The target is a YopX protein domain-containing protein from Acidaminococcus.

Target sequence: MRTIRFRGWSYEKEGWVYGDLKHVGESGTMIVDKSNYRYVVQPQSVGQYTGFTTKTAGDIYEGDILNSDDENLYLVMWDEESGQWCVVAPDDPSIGNALEDEVANAELIVVGTEYEAECLGRAPWKEEEGQQ

Starting minibinder sequence: DEEEEELFDDLEEAAEFYIAIYKQIKNMLKRIKRKFPDPDSDDEEPKMELRRIANFVIEEFDIVEDLIEDEEEWEKFEELIQ

Predicted complex (target, then binder):
């Protein structure tokens, strides 16, 4: 039926880990992978698999930053009002589209994540950007 | 006693979390020693990695400490992580 999967950022792996989400107390967070290995992850990095996978983007997760055909950047987020995954402009979340429509109508590439940009200072799509 | 049993389950969960934290810290330190064997180097990369580990330790062990409120609970917790 619907695939339920999560990811989180692991300092141990210096990267994303995928699996089941487990909470410890109010703020402790782990991802438990298929091998039942428990990764302590940053809670603000946790994102859900959206259920959408494309040839160019692969599996699309909550918090992904996408580049579309028009070279604009879009953030994948859950829209509570409409009850669906959406892509929004990172600087203006009121501007956006349903993720389903964007997947159907554009060629998408995941260029990074909100967590890496906001929390790690890493914007791989703009590695030469730091001059301004 | 339901409250006491639920508290004991919380301590077991805290111990599981502590063990996961400990394993990950150990693995991160081993990686740094392997990649940057010269402790007197001026390289910024190992300093940034050590700072990241220090922040991880502080943040995650604060969570463990918040789950364990007094010395009696600490004593029980210490037994669970042995």
């Amino acid at each position: 039926m619907r695939t339920i999967r999560f990811r989180g950022w692991s300092y141990e792996k210096e990267g994303w880990v995928y699996g089941d989400l487990k909470h410890v107390g109010e703020s402790g967070t782990m991802i438990v992978d298929k091998s039942n290995y428990r990764y302590v992850v940053q809670p603000q990095s946790v994102g859900q698999y959206t259920g959408f996978t494309t040839k160019t983007a692969g599996d699309i997760y909550e918090g992904d930053i996408l580049n579309s055909d028009d070279e604009n950047l879009y953030l994948v987020m859950w829209d509570e009002e409409s009850g669906q995954w959406c892509v929004v402009a990172p600087d203006d979340p009121s501007i956006g589209n349903a993720l389903e429509d964007e997947v159907a109508n554009a060629e998408l590439i995941v260029v990074g994540t909100e967590y890496e940009a906001e929390c790690l200072g890493r914007a791989p799509w703009k590695e030469e950007e730091g001059q301004q | 006693d339901e409250e006491e049993e639920e508290l004991f389950d919380d301590l077991e969960e805290a111990a599981e979390f502590y063990i996961a934290i400990y394993k990950q810290i150990k693995n991160m330190l081993k990686r740094i020693k392997r990649k940057f064997p010269d402790p007197d180097s001026d390289d910024e990369e190992p300093k940034m990695e050590l700072r990241r580990i220090a922040n991880f330790v502080i943040e995650e062990f604060d969570i463990v400490e918040d789950l364990i409120e007094d010395e009696e609970e600490w004593e029980k917790f210490e037994e669970l992580i042995q």

All structures and effects described here are computed predictions, and no binding has been measured.

The first variant changes R to S at position 31 and is a poorer predicted binder than the starting design. This arginine in the binder's first helix forms a salt bridge with target E14 and hydrogen bonds to the backbone of target Y11 and E12. With serine, the complex cannot be modelled reliably. The short side chain probably cannot reach contacts that matter in this version of the interface.

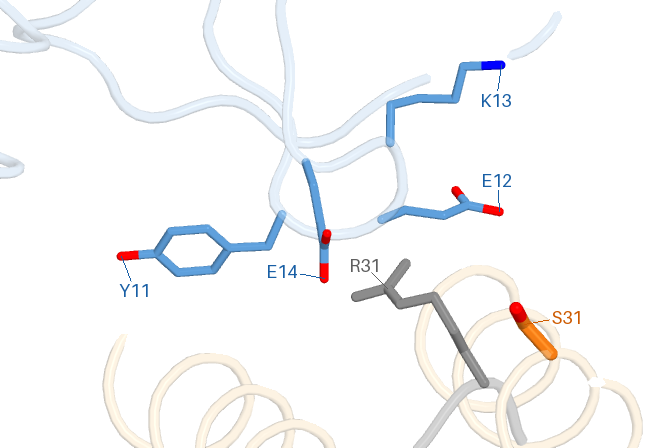
R to S at position 31 near target Y11, E12 and E14, with the old side chain in gray, the new one in orange and target residues in blue. These views use one predicted model apiece and draw its polar contacts as dashes; the text counts only contacts that most of the models share.

Substituting I to M at position 63, in the second helix, has a strongly negative predicted effect. Isoleucine rests against target S27 and G28, whereas the methionine variant has no dependable placement. A compact, branched side chain may fit these small residues better than a long, flexible one.

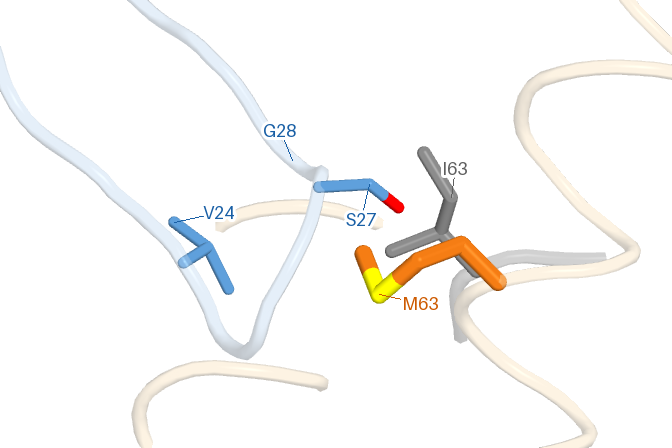
I to M at position 63, with target V24, S27 and G28.

With F to H at position 17, the design is a poorer predicted binder. Phenylalanine covers a nonpolar patch formed by target V24, G28, M30 and V40. The histidine complex is too uncertain to interpret, but a polar ring is plausibly a weak match for that surface.

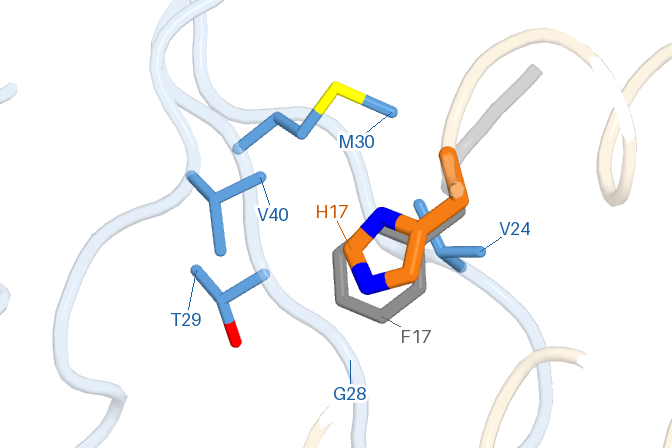
F to H at position 17, with target V24, G28, M30 and V40.

Changing Q to N at position 24 gives a much better predicted binder, which becomes the working design. Glutamine lies against target E12, Y39 and V40 and hydrogen bonds to the backbone of target R38. Asparagine keeps that bond and adds bonds to target E12 and the V40 backbone. Elsewhere, binder E16 gains contact with target M30, and binder N27 bonds to target Y37. Shortening the side chain by one carbon seems to position the amide better and let the helix settle against the target.

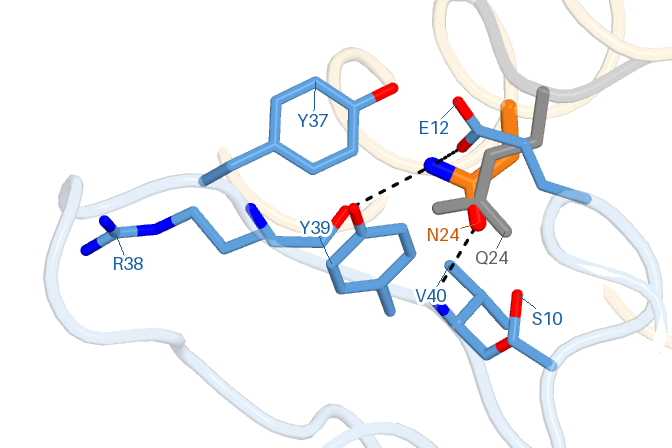
Q to N at position 24, with target E12, R38, Y39 and V40.

The next variant combines E to D at position 13, N to K at 24, N to Q at 27 and E to W at 49. The predicted effect is strongly negative, and no credible complex emerges. Lysine cannot both donate and accept hydrogen bonds as binder N24 does, and glutamine may overshoot target E12 and Y37. Either could matter, though no substitution is isolated.

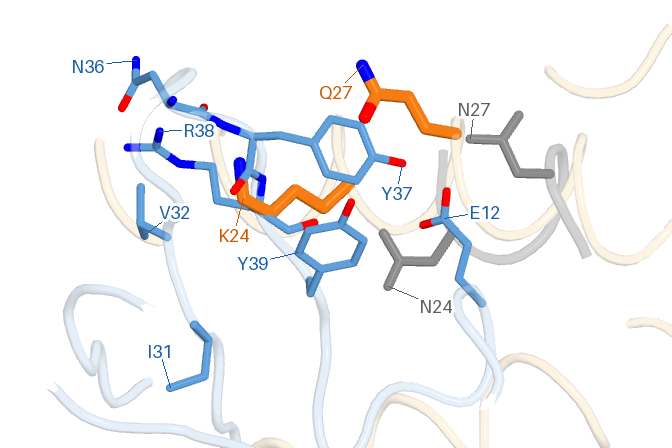
N to K at position 24 and N to Q at 27, laid onto the earlier design's pose, with target E12, Y37 and R38.

Together, E to D at position 13, F to L at 17, K to D at 23 and E to A at 49 make a better predicted binder, and all are carried forward. Binder D13 stays against target V24 and adds a salt bridge to target K22. Leucine retains the contacts with target V24 and M30 but gives up G28 and V40. Where K23 only grazed target Y37, D23 lies against it and makes a hydrogen bond involving backbone. Alanine removes a negative charge near target E14, and binder A20 now meets target R38. Better charge matching may contribute, but the credit cannot be divided.

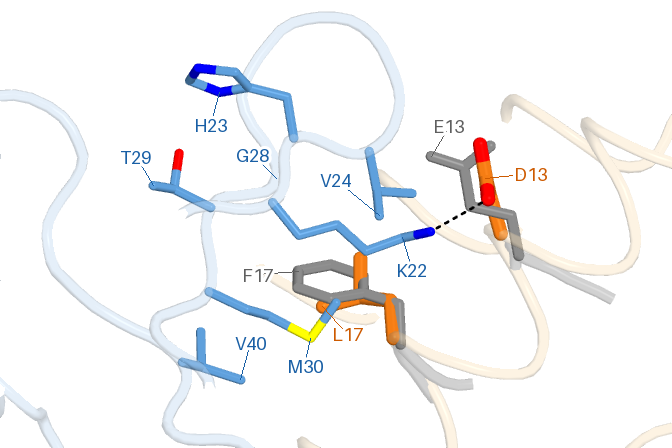
F to L at position 17 and E to D at 13, with target K22, V24 and M30.

A variant with D to E at position 13, A to L at 14, N to M at 27 and R to I at 31 is a much poorer predicted binder. Its arrangement on the target is unresolved. Methionine cannot reproduce the bonds from binder N27 to target E12 and Y37, nor isoleucine the bond from binder R31 to the target E12 backbone. Losing these polar groups is one possible cause, alongside added bulk near target V24.

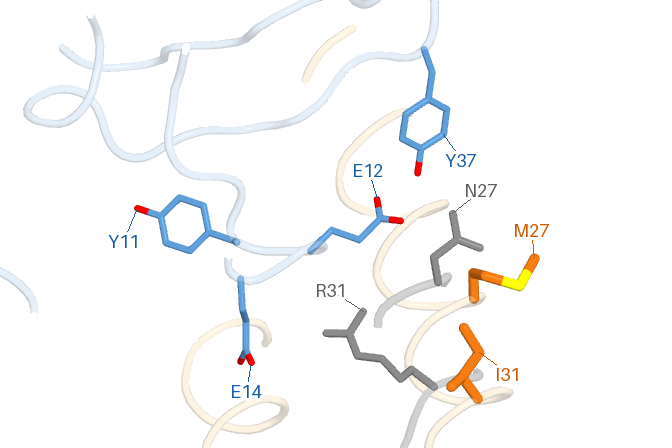
R to I at position 31 and N to M at 27, laid onto the earlier design's pose, with target E12, E14 and Y37.

For L to N at position 67, the predicted effect is large and negative. This second-helix leucine sits against G25 in a target loop, and asparagine leaves the binding mode uncertain. Glycine has no side chain, so a hydrophobic residue lying over its backbone may matter more than this modest contact suggests.

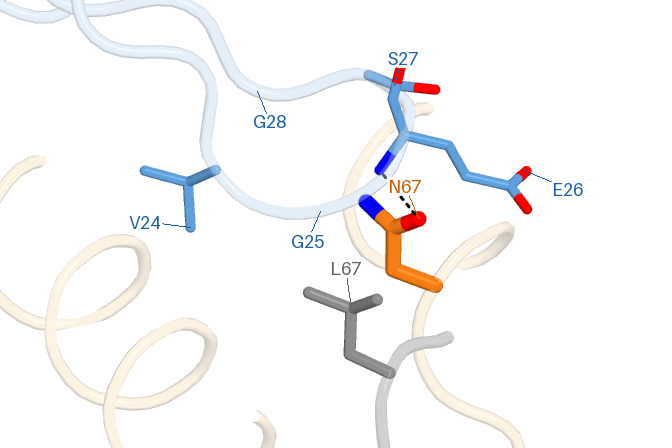
L to N at position 67, with target V24, G25 and S27.

Substituting N to M at position 24 yields a much poorer predicted binder. Methionine still touches target E12, but the hydrogen bonds to target E12, Y37, R38 and V40 disappear. Binder D23 and N27 also lose their bonds to target Y37. New contacts from binder R31 to target E14 and binder F56 to target Q42 do not compensate. The asparagine appears to organize the polar network around it.

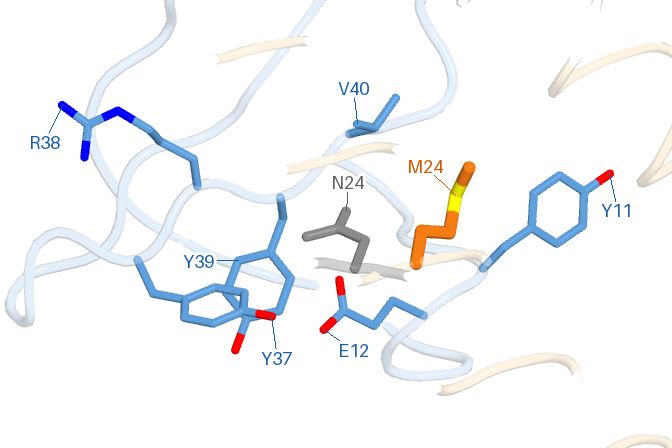
N to M at position 24, with target E12, Y37, R38 and V40.

Combining L to F at position 17, D to G at 38, I to T at 58 and E to D at 78 has a negative predicted effect. Phenylalanine regains target G28 and V40, while the other positions make no consistent target contact before or after. The contacts do not explain the decline, which could arise within the binder's own fold.

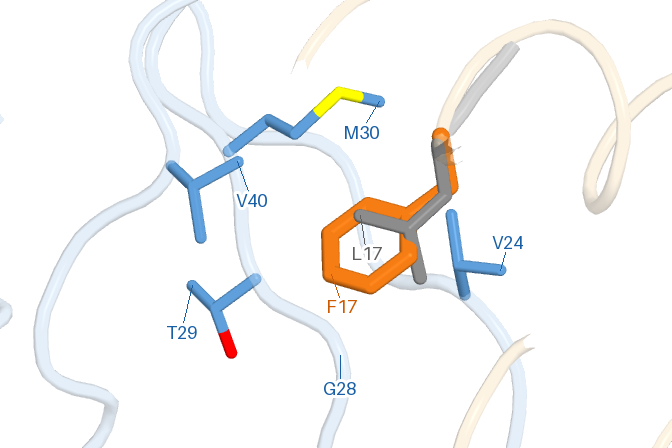
L to F at position 17, with target V24, G28, M30 and V40.

With N to Y at position 27, R to V at 31, F to V at 56 and E to A at 60, the variant is a much poorer predicted binder. No trustworthy complex is obtained. The first two replace hydrogen-bond partners of target E12. The others shrink the side chains covering target V40, with binder F56 also covering target Y11. Polar and nonpolar losses may both contribute.

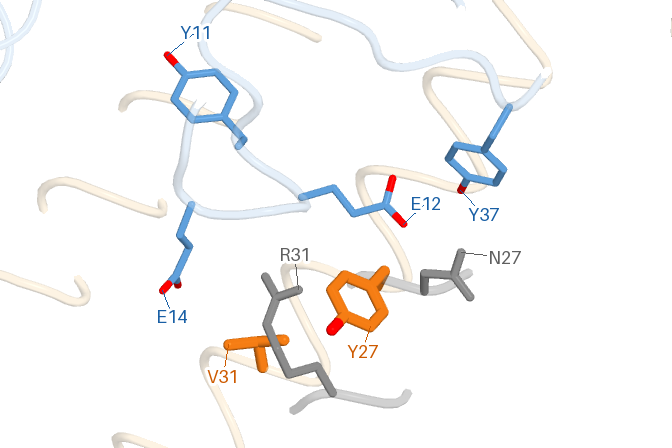
N to Y at position 27 and R to V at 31, with target Y11, E12 and Y37.

The predicted effect of D to Y at position 13, A to V at 20, F to G at 56 and I to H at 63 is strongly negative. The binder cannot be placed with certainty. Tyrosine removes a charge facing target K22, valine may crowd target R38, and histidine puts a polar ring beside target S27 and G28. Glycine uncovers target Y11 and V40 and may weaken the binder's helix. Their separate effects are unknown.

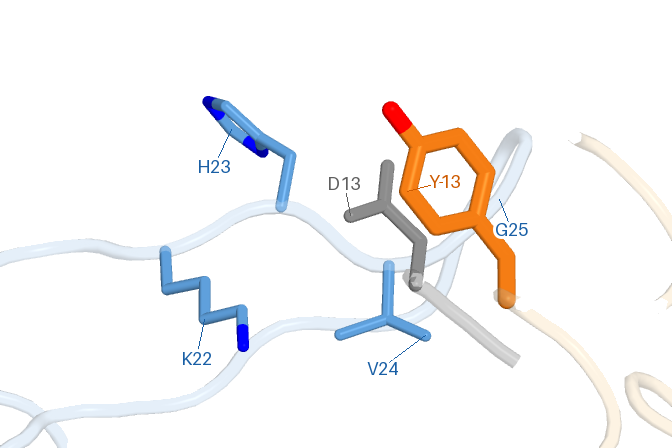
D to Y at position 13, with target K22, H23 and V24.

Changing I to V at position 21, R to S at 31, E to Q at 60 and W to R at 74 gives a better predicted binder and a new working design. Valine only brushes target V40, as isoleucine did, and glutamine keeps glutamate's contact with that residue. Serine loses the bond to the target E12 backbone, and position 74 stays off the interface. These contacts do not account for the gain. Serine 31 was unfavorable in the starting design, so its cost seems to depend on context: here the arginine had already lost its salt bridge to target E14.

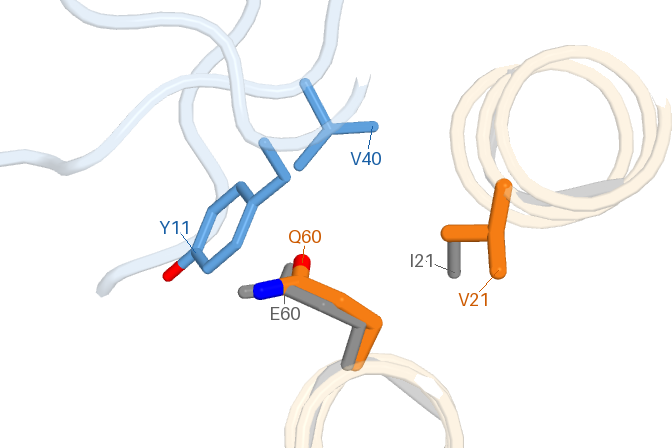
E to Q at position 60 and I to V at 21, with target Y11 and V40.

A variant carrying D to E at position 13, E to M at 16, D to R at 23 and I to F at 63 is a much poorer predicted binder. Its docking is indeterminate. Methionine cannot form the salt bridges that binder E16 makes with target K22 and R38, arginine reverses the charge beside target Y37, and phenylalanine adds bulk at target S27 and G28. Any of these could be responsible.

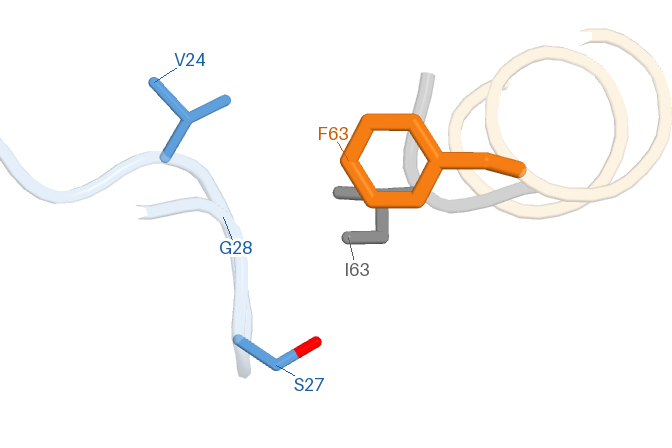
I to F at position 63, laid onto the earlier design's pose, with target V24, S27 and G28.

For N to H at position 27, the predicted effect is about neutral, and the working design keeps asparagine. Histidine loses the hydrogen bond to target E12 but still touches it, and both bonds to and rests against target Y37. Preserving the Y37 bond may be enough here.

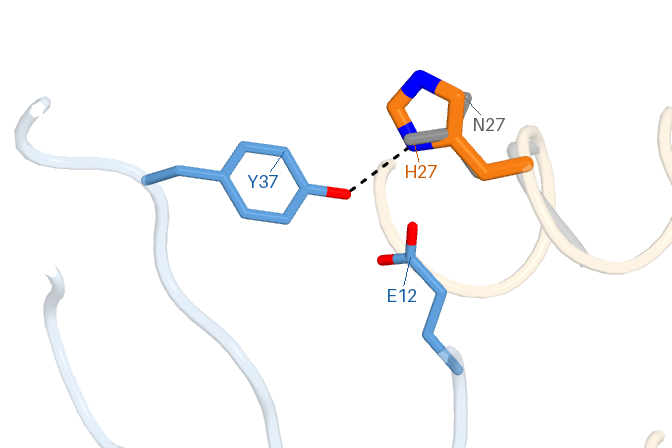
N to H at position 27, with target E12 and Y37.

Substituting E to Q at position 16, D to M at 23, N to Y at 24 and F to Y at 56 has a strongly negative predicted effect. The modelled complex is unreliable. A bulky tyrosine is unlikely to reproduce the network of binder N24, and glutamine lacks the charge to pair with target K22 and R38, though neither can be singled out.

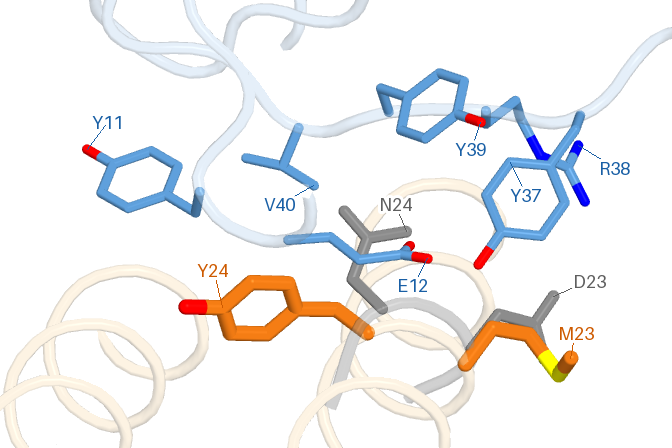
N to Y at position 24 and D to M at 23, laid onto the earlier design's pose, with target E12, Y37, R38 and V40.

With I to Y at position 63, the design is a much poorer predicted binder. Tyrosine still meets target S27 and G28, but binder L67 loses target G25. The large ring may prop the second helix away from this loop, in keeping with the poor results for methionine alone and for histidine and phenylalanine in combinations.

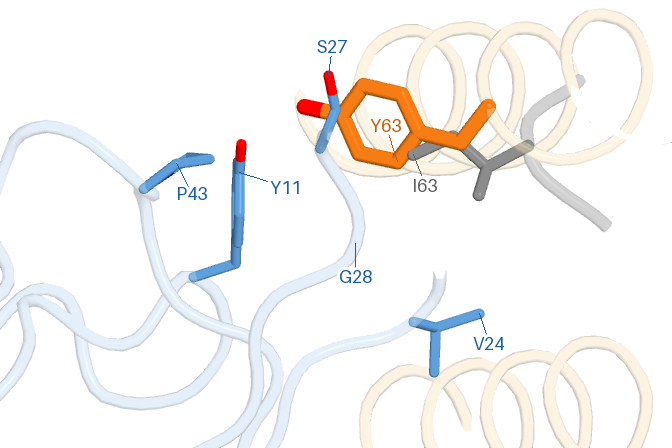
I to Y at position 63, with target V24, S27 and G28.

Combining E to K at position 16, N to Q at 24, F to W at 56 and Q to E at 60 produces a much poorer predicted binder. No well-defined complex results. Lysine would face the like charges of target K22 and R38, and tryptophan may crowd target Y11 and V40. The other two restore starting residues, of which Q24 is already known to be the weaker choice in prediction.

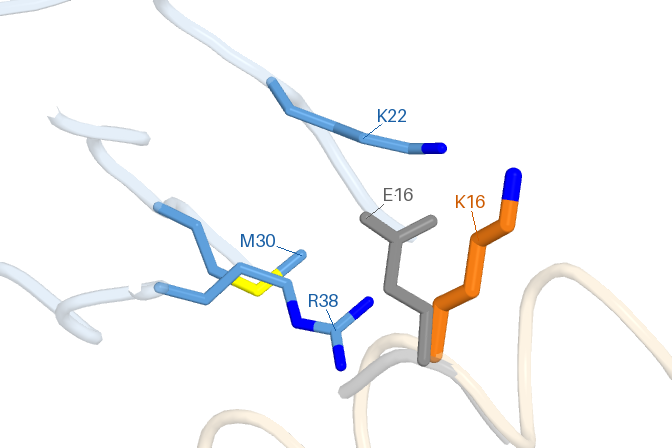
E to K at position 16, laid onto the earlier design's pose, with target K22, M30 and R38.

On its own, D to Y at position 13 leaves predicted binding essentially unchanged and is not adopted. Tyrosine keeps the contact with target V24 but loses the salt bridge to target K22, and binder E16 no longer lies against target K22 and M30. The position 13 salt bridge therefore seems dispensable, and the earlier variant containing Y13 probably suffered from its other substitutions.

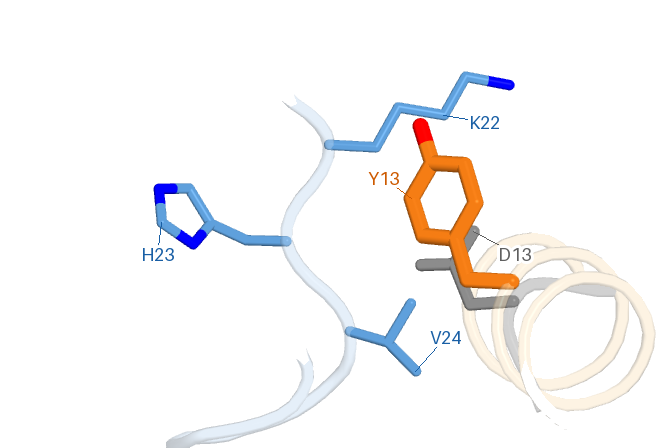
D to Y at position 13, with target K22, H23 and V24.

The best design overall is a much better predicted binder than the start, with a confidently modelled interface. It carries D13, L17, V21, D23, N24, S31, A49, Q60 and R74.

Final sequence: DEEEEELFDDLEDAAELYIAVYDNIKNMLKSIKRKFPDPDSDDEEPKMALRRIANFVIEQFDIVEDLIEDEEEREKFEELIQ

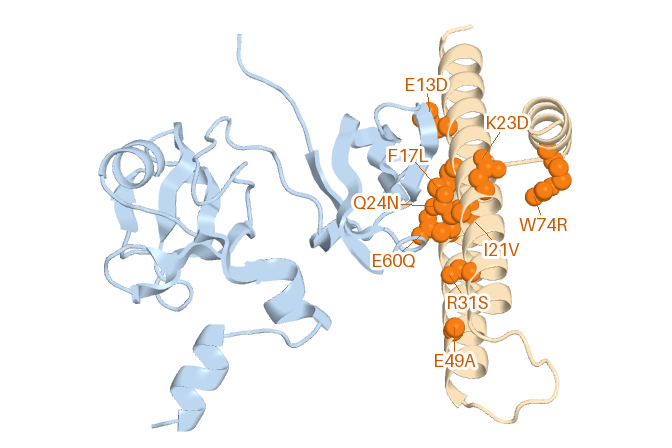
The final complex, with the target in pale blue, the binder in pale orange and side chains that differ from the start as orange spheres.

The predictions favor a short amide at binder position 24, where asparagine bonds to target E12, Y37 and the backbone of R38 and V40. Glutamine and methionine do much worse. Beside it, position 27 accepts asparagine or histidine as a partner for target Y37. Binder E16 pairs with target K22 and R38, and keeping it acidic looks prudent, although it was replaced only in combinations. Position 13 is more tolerant, and R31 can be spared in the improved design, where binder R52 pairs with target E14.

Around this polar center, the predictions favor well-fitted hydrophobic side chains: L17 on target V24 and M30, I63 on target S27 and G28, and L67 on target G25. Binder M28 and F56 cover target Y11, though neither was tested alone. The substitutions to avoid are longer side chains at 24, long or aromatic ones at 63, and polar ones at 17 or 67.